# Designing a minibinder against S-methyl-5-thioribose-1-phosphate isomerase

The target is S-methyl-5-thioribose-1-phosphate isomerase: MIRSAYACGKIAQVHAGETRPWLQGARLTAWELLRDRIPVTLLADSAAAYLMQRGGIDWVIVGADRIAANGDVANKIGTYGLAVAARAHGVRFMVAAPTSTLDPEAFDGRAIPIENRPPEEIVAFAGQRVAAPGVNIWNPVFDVTPAELIDVLVTEKGAIEHPDAVSLRALLTRDHRVD

The starting binder is: GKSKRLSLIVEFDSLRRYARAVLGYFLSKDAAFRKLSPEEQLIEFIKYIAELGFDDEEEKKEAVEVIENFAREMGVEVEDAEEALEEALEEVNQ

All structures here are modeled, and every effect on binding is a prediction drawn from them rather than a measurement.

## The start of the first helix and its neighbors

Round 1 changes the binder's phenylalanine 12 to histidine and glutamate 65 to glutamine. With these in place, predicted binding is about the same as for the starting design, which remains the current lead. Histidine keeps the phenyl ring's contacts with target Val62, Gly63 and Ala96, gives up Ile61, and hydrogen-bonds to the Ala96 backbone. Gln65 removes a like-charge pairing with target Glu156 but also loses that contact, so gains and losses may cancel.

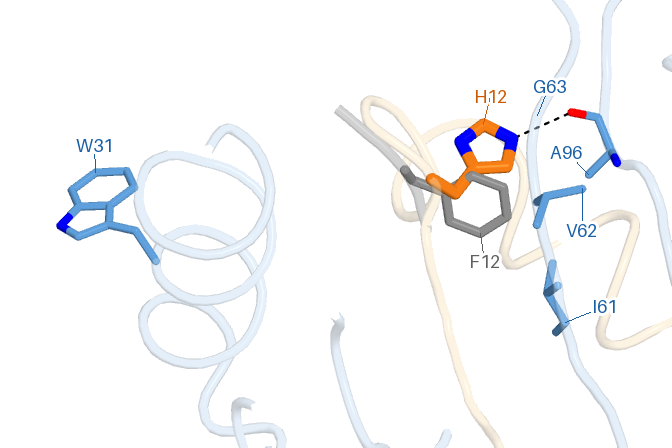
Phenylalanine 12 to histidine near target Ile61, Val62 and Ala96, with the old side chain gray, the new one orange and target residues blue. In every panel, a dashed line is a polar contact in that particular model; the description keeps to bonds found in a majority of the models.

Round 2 changes phenylalanine 12 to proline and tyrosine 18 to asparagine. This variant has higher predicted affinity and becomes the current lead. Proline, well suited to a helix's first turn, rests against target Ala16 and Thr29, while Asn18 hydrogen-bonds to the target's Ala96 backbone. Binder Glu11 gains hydrogen bonds to target Gly63 and Asn75 and a salt bridge to Lys76. Removing the rings may let this polar network form, though neither substitution can be credited alone.

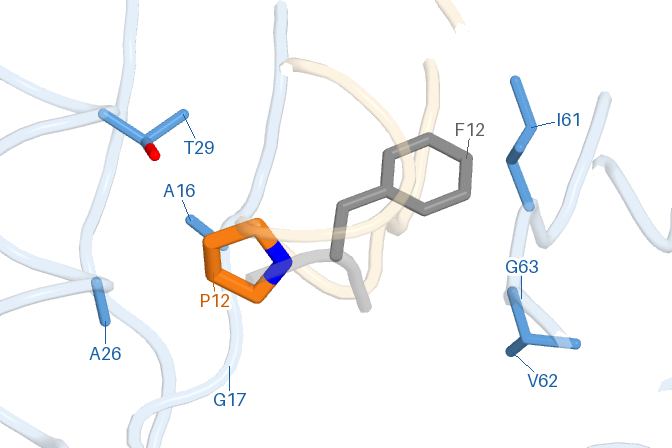
Phenylalanine 12 to proline near target Ala16, Thr29 and Val62.

Round 3 changes glutamate 11 to alanine and glutamate 51 to arginine. The complex is predicted to form less readily, and the current lead stands. Ala11 keeps the backbone pairing with target Ile61 but has no carboxylate for Gly63, Asn75 or Lys76, a likely source of the loss. Arg51, in the third helix, trades a hydrogen bond with target Ser4 for one with the Arg3 backbone.

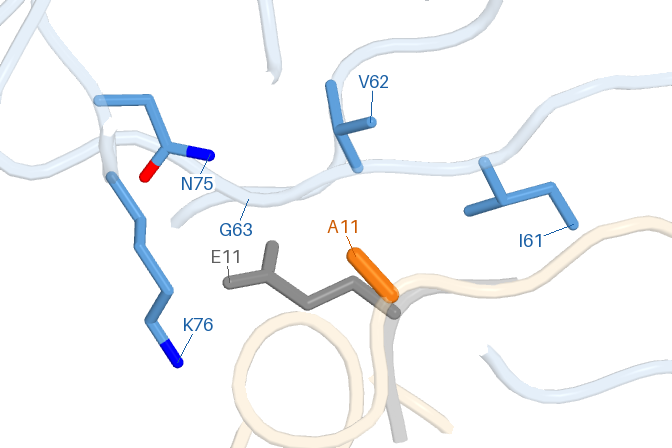
Glutamate 11 to alanine near target Gly63, Asn75 and Lys76.

Round 4 changes aspartate 13 to glutamate and glutamate 62 to phenylalanine. Predicted affinity comes out ahead of the current lead, and both substitutions are carried forward. Asp13 only grazes target Gly25 and Lys76, and Glu13 finds no lasting partner here. In the fourth helix, Phe62 lies against target Pro98 and Glu156, replacing an acid that skims Glu156. Covering a proline while removing a potentially repulsive charge plausibly explains the gain.

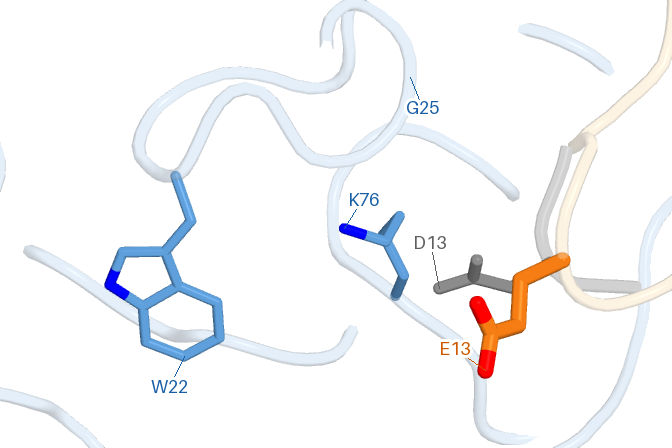
Aspartate 13 to glutamate near target Trp22, Gly25 and Lys76.

## The helix face and the paired strand

Round 5 changes alanine 21 to glycine, tyrosine 25 to lysine, phenylalanine 26 to leucine and glutamate 65 to aspartate. The modeled complex seems far more loosely bound, and the current lead stays. No reliable binding arrangement emerges, so only the old contacts are informative. In the lead, binder Tyr25 and Phe26 together cover target Trp59, Ile61, Met94, Val152 and Val154, and Tyr25 hydrogen-bonds to Glu161. Stripping both rings from this hydrophobic patch is probably costly, and glycine may also weaken the helix.

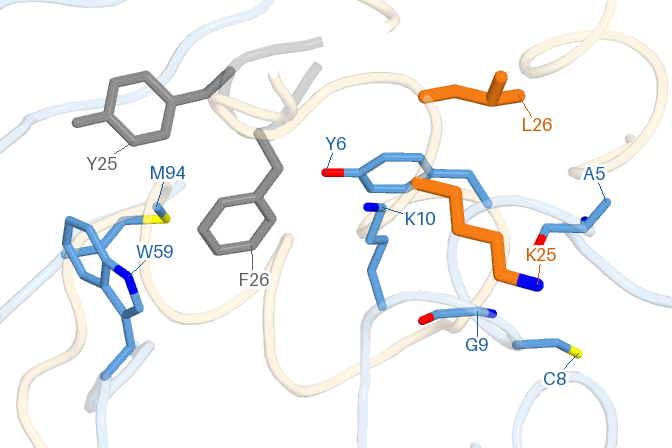
Tyrosine 25 to lysine and phenylalanine 26 to leucine, laid onto the earlier pose near target Tyr6, Trp59 and Met94.

Round 6 changes serine 7 to tyrosine and leucine 52 to valine. With these in place, predicted binding is weaker than for the current lead, which is retained. Position 7 lies in the binder strand that pairs with the target's sheet. Tyrosine preserves the backbone bonds to target Asp58 and Trp59 but replaces a side-chain hydrogen bond to Gln13 with simple contact. The shorter Val52 loses target Ser4 and only brushes Arg3. Either change could contribute.

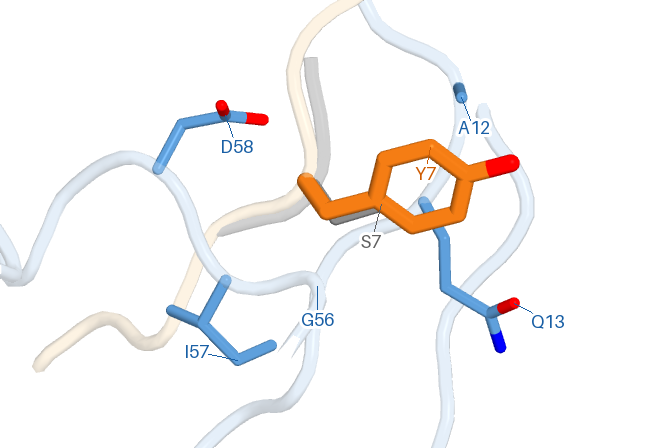
Serine 7 to tyrosine near target Ala12, Gln13 and Ile57.

Round 7 changes leucine 8 to aspartate and valine 10 to methionine. The variant has much lower predicted affinity and is set aside. Leu8 nestles among target Ile11, Trp59 and Ile61 while its backbone pairs with Gln13 and His15. Asp8 holds none of these, the binder shifts, and Met10 meets target Met1 instead of pairing with His15. The cost of burying a charge among nonpolar groups probably dislodges the strand.

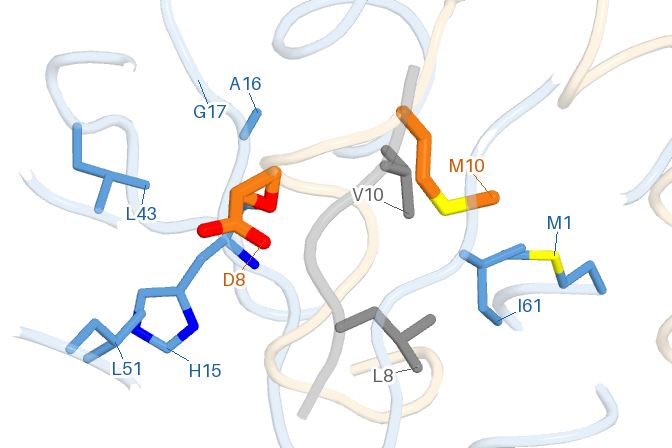
Leucine 8 to aspartate and valine 10 to methionine near target Met1, His15 and Ile61, with the old binder laid onto the new pose.

Round 8 changes phenylalanine 26 to methionine and leucine 52 to valine. The complex is predicted to form far less readily, so the current lead holds. Phe26 spans target Tyr6, Trp59, Ile61 and Met94, whereas methionine reaches only Trp59. Val52 again loses target Ser4. Since it also appears in the milder decline of round 6, the missing ring is the likelier main cause.

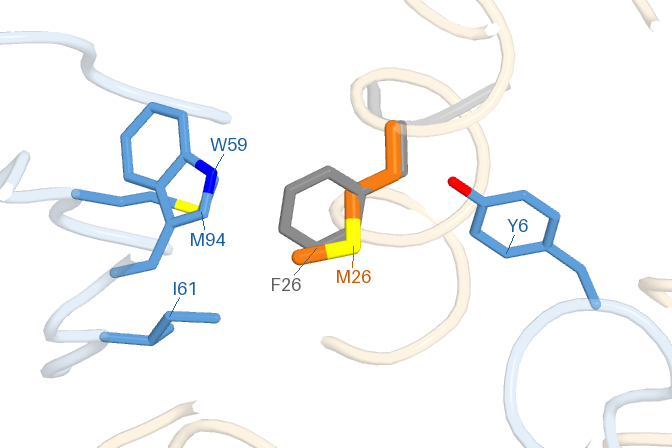
Phenylalanine 26 to methionine near target Tyr6, Trp59, Ile61 and Met94.

Round 9 changes isoleucine 9 to phenylalanine, glutamate 11 to serine, proline 12 to leucine and leucine 27 to phenylalanine. Predicted affinity comes out far behind the current lead, and none is kept. Phe9 leaves target Leu51, Met52 and Ile57 for neighbors including His15, Leu43 and Leu82. Ser11 loses the bonds to target Gly63 and Asn75, Leu12 loses Ala16, and Phe27 stays against Tyr6. The new aromatic contacts apparently cannot offset the disruption where strand meets helix.

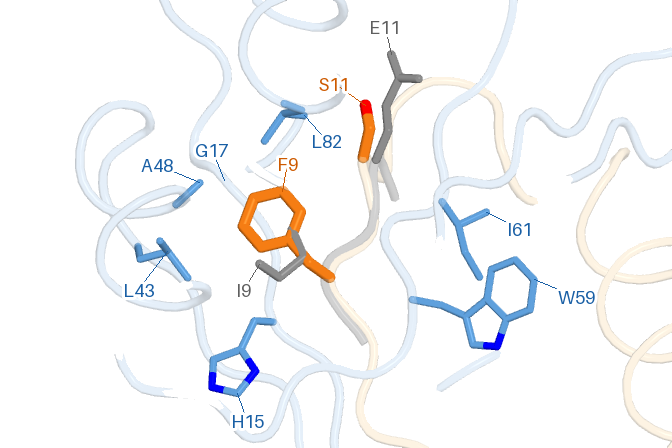
Isoleucine 9 to phenylalanine and glutamate 11 to serine near target His15, Leu43, Ile61 and Leu82.

## The rim of the interface

Round 10 changes arginine 5 to tyrosine and asparagine 18 to leucine. The modeled complex seems more loosely bound than the current lead, which stays. Just before the strand, Tyr5 remains beside target Lys10 and Ala12 but lacks arginine's hydrogen bond to the Ile11 backbone. Leu18 extends to target Pro98, Thr155 and Glu156 but cannot bond to the Ala96 backbone. Broader contact seems a poor exchange for these polar links.

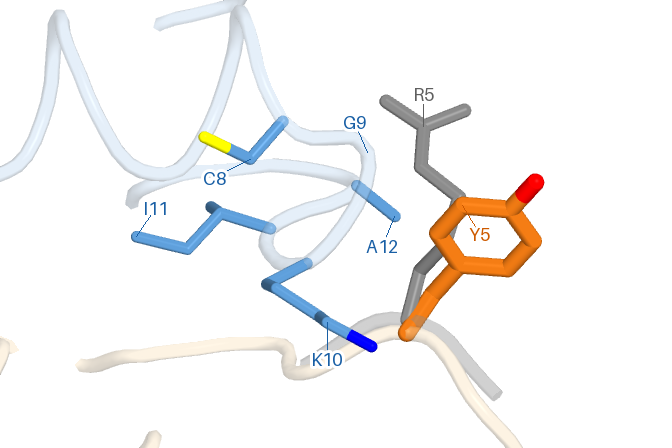
Arginine 5 to tyrosine near target Lys10, Ile11 and Ala12.

Round 11 changes serine 3 to threonine and asparagine 69 to glutamine. With these in place, predicted binding is weaker, and the current lead is unchanged. Neither residue at position 3 engages the target, and Gln69 keeps asparagine's hydrogen bond to the target's Lys157 backbone. Binder Ala21 loses touch with target Thr155, but the contacts do not really explain the decline.

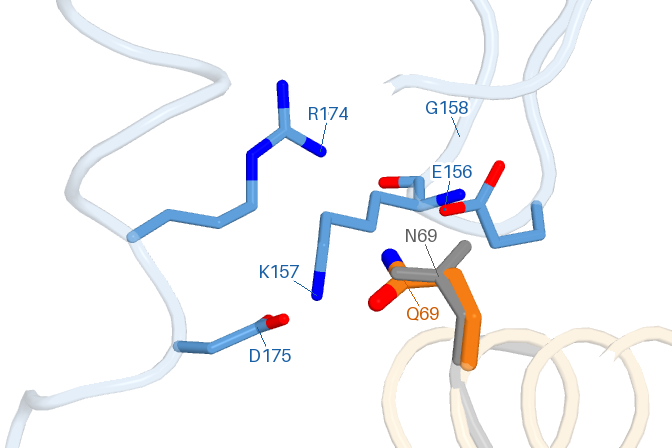
Asparagine 69 to glutamine near target Glu156, Lys157 and Gly158.

## The helix face and the strand-to-helix junction

Round 12 changes glutamate 13 to glutamine, leucine 23 to methionine, phenylalanine 26 to methionine and glutamate 73 to serine. This variant has much lower predicted affinity than the current lead and is dropped. Gln13 picks up target Gln24, Met23 moves from Tyr6 to Ile11, and Ser73 forfeits a salt bridge to Arg174. Met26 again retains only target Trp59, reinforcing the inference that a flexible chain cannot replace the broad ring.

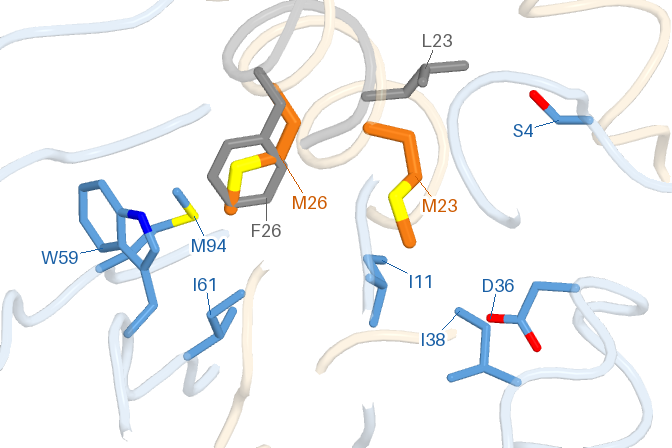
Phenylalanine 26 to methionine and leucine 23 to methionine near target Ile11, Trp59 and Met94.

Round 13 changes glutamate 11 to tryptophan and aspartate 30 to glutamine. The complex is predicted to form far less readily, and the current lead remains. Trp11 reaches target Gly17, Thr19, Asp45 and Leu82 but abandons the hydrogen bonds to Gly63 and Asn75. Neutral Gln30 loses a salt bridge to target Lys10. Alanine, serine and tryptophan at position 11 all accompany declines, suggesting that the carboxylate matters more than size.

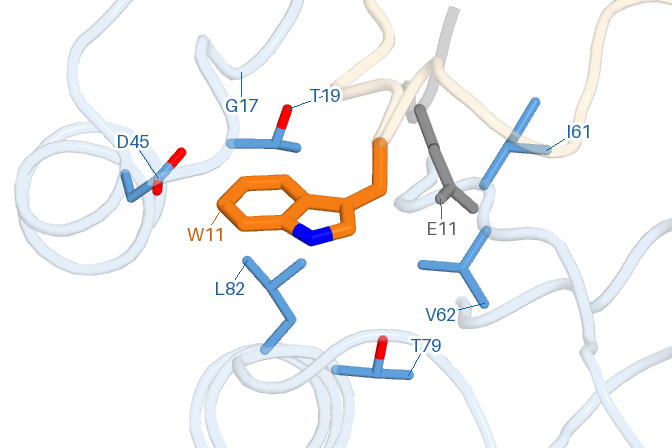
Glutamate 11 to tryptophan near target Thr19, Asp45 and Leu82.

Round 14 changes serine 7 to threonine and valine 22 to glutamate. Predicted affinity comes out far behind, leaving the current lead in place. Thr7 loses hydrogen bonds to target Gln13 and the Trp59 backbone, along with the Ile57 contact. Val22 rests on target Met94, whereas Glu22 turns to Ala96. Looser strand pairing and a charge beside the hydrophobic patch may both hurt.

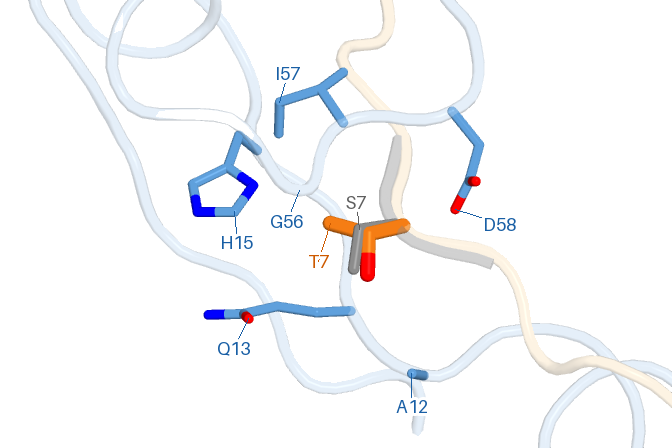
Serine 7 to threonine near target Gln13, Ile57 and Asp58.

Round 15 changes proline 12 to glycine and asparagine 69 to arginine. The modeled complex seems much more loosely bound, and neither substitution is kept. Gly12 loses target Ala16, scarcely reaches Thr29 and probably makes the junction more flexible. Arg69 preserves the bond to the target's Lys157 backbone but brings its positive charge close to Arg174, where repulsion is likely.

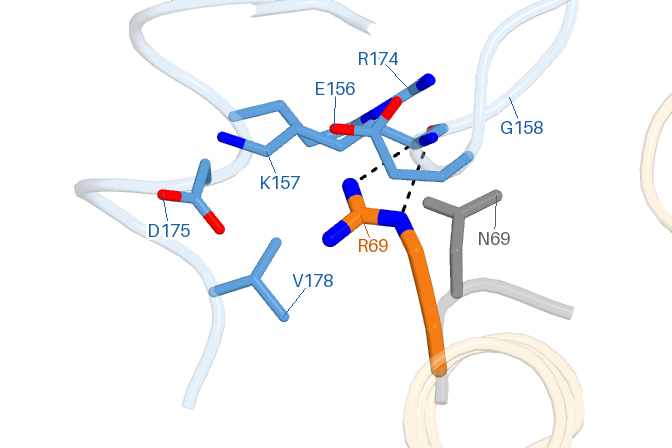
Asparagine 69 to arginine near target Lys157 and Arg174.

## Along the strand

Round 16 changes valine 10 to methionine and proline 12 to leucine. With these in place, predicted binding is weaker than for the current lead, which stands. Met10 keeps target Val14 and the His15 pairing but exchanges Ala16 and Trp31 for Ile61. Leu12 still touches target Ala16, so the cost may lie in losing valine's strand preference or proline's rigidity. The strand stays paired this time, pointing to Asp8 as the main disruption in round 7.

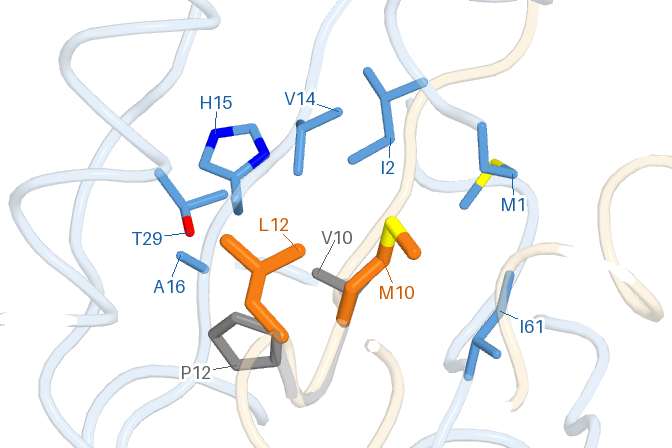
Valine 10 to methionine and proline 12 to leucine near target Val14, Ala16 and Ile61.

Round 17 changes serine 7 to asparagine, serine 14 to alanine, arginine 20 to alanine and alanine 32 to glutamate. The variant has higher predicted affinity and becomes the current lead. Asn7 trades the hydrogen bond to target Gln13 for one to the Gly56 backbone while preserving strand pairing, so the Gln13 bond appears dispensable. Ala14 exchanges a bond to target Gly63 for contact with Val62. Binder positions 20 and 32 have no stable target partner before or after. Alanine may steady the first helix, but no substitution is isolated.

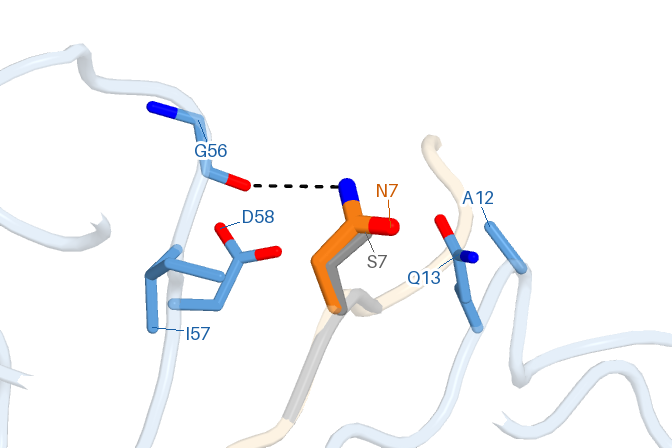
Serine 7 to asparagine near target Gln13, Gly56 and Asp58.

## What the target wants from a binder

The best design overall combines the substitutions of rounds 2, 4 and 17, and is predicted to bind far better than the start, with a confidently modeled interface: GKSKRLNLIVEPEALRRNAAAVLGYFLSKDAEFRKLSPEEQLIEFIKYIAELGFDDEEEKKFAVEVIENFAREMGVEVEDAEEALEEALEEVNQ

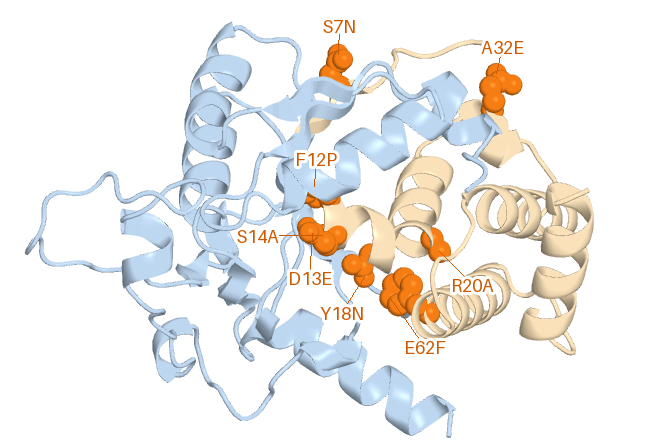
The final complex, with the target pale blue, the binder pale orange and side chains that differ from the start as orange spheres.

The predictions favor a binder strand, residues 6 to 10, whose backbone pairs with target Lys10 to His15 on one side and Asp58 to Ile61 on the other. It suits aliphatic side chains at binder positions 8, 9 and 10 and a small polar one, serine or asparagine, at 7. At the junction, the models prefer the binder's Glu11 facing target Gly63, Asn75 and Lys76, followed by a rigid Pro12.

Along the first helix, they favor binder Val22, Tyr25 and Phe26 over the target's hydrophobic patch around Trp59 and Met94. Around the edge, binder Arg5, Asn18 and Asn69 hydrogen-bond to the target backbone, Lys29 and Asp30 pair with target Glu161 and Lys10, and Phe62 covers target Pro98.

The predictions disfavor charges at binder positions 8 and 22, losing the rings at 25 and 26, a positive charge near target Arg174, and trading well-placed hydrogen bonds for bulk. Because every round combines substitutions, these preferences are inferences, firmest at positions 11 and 26, where several variants agree.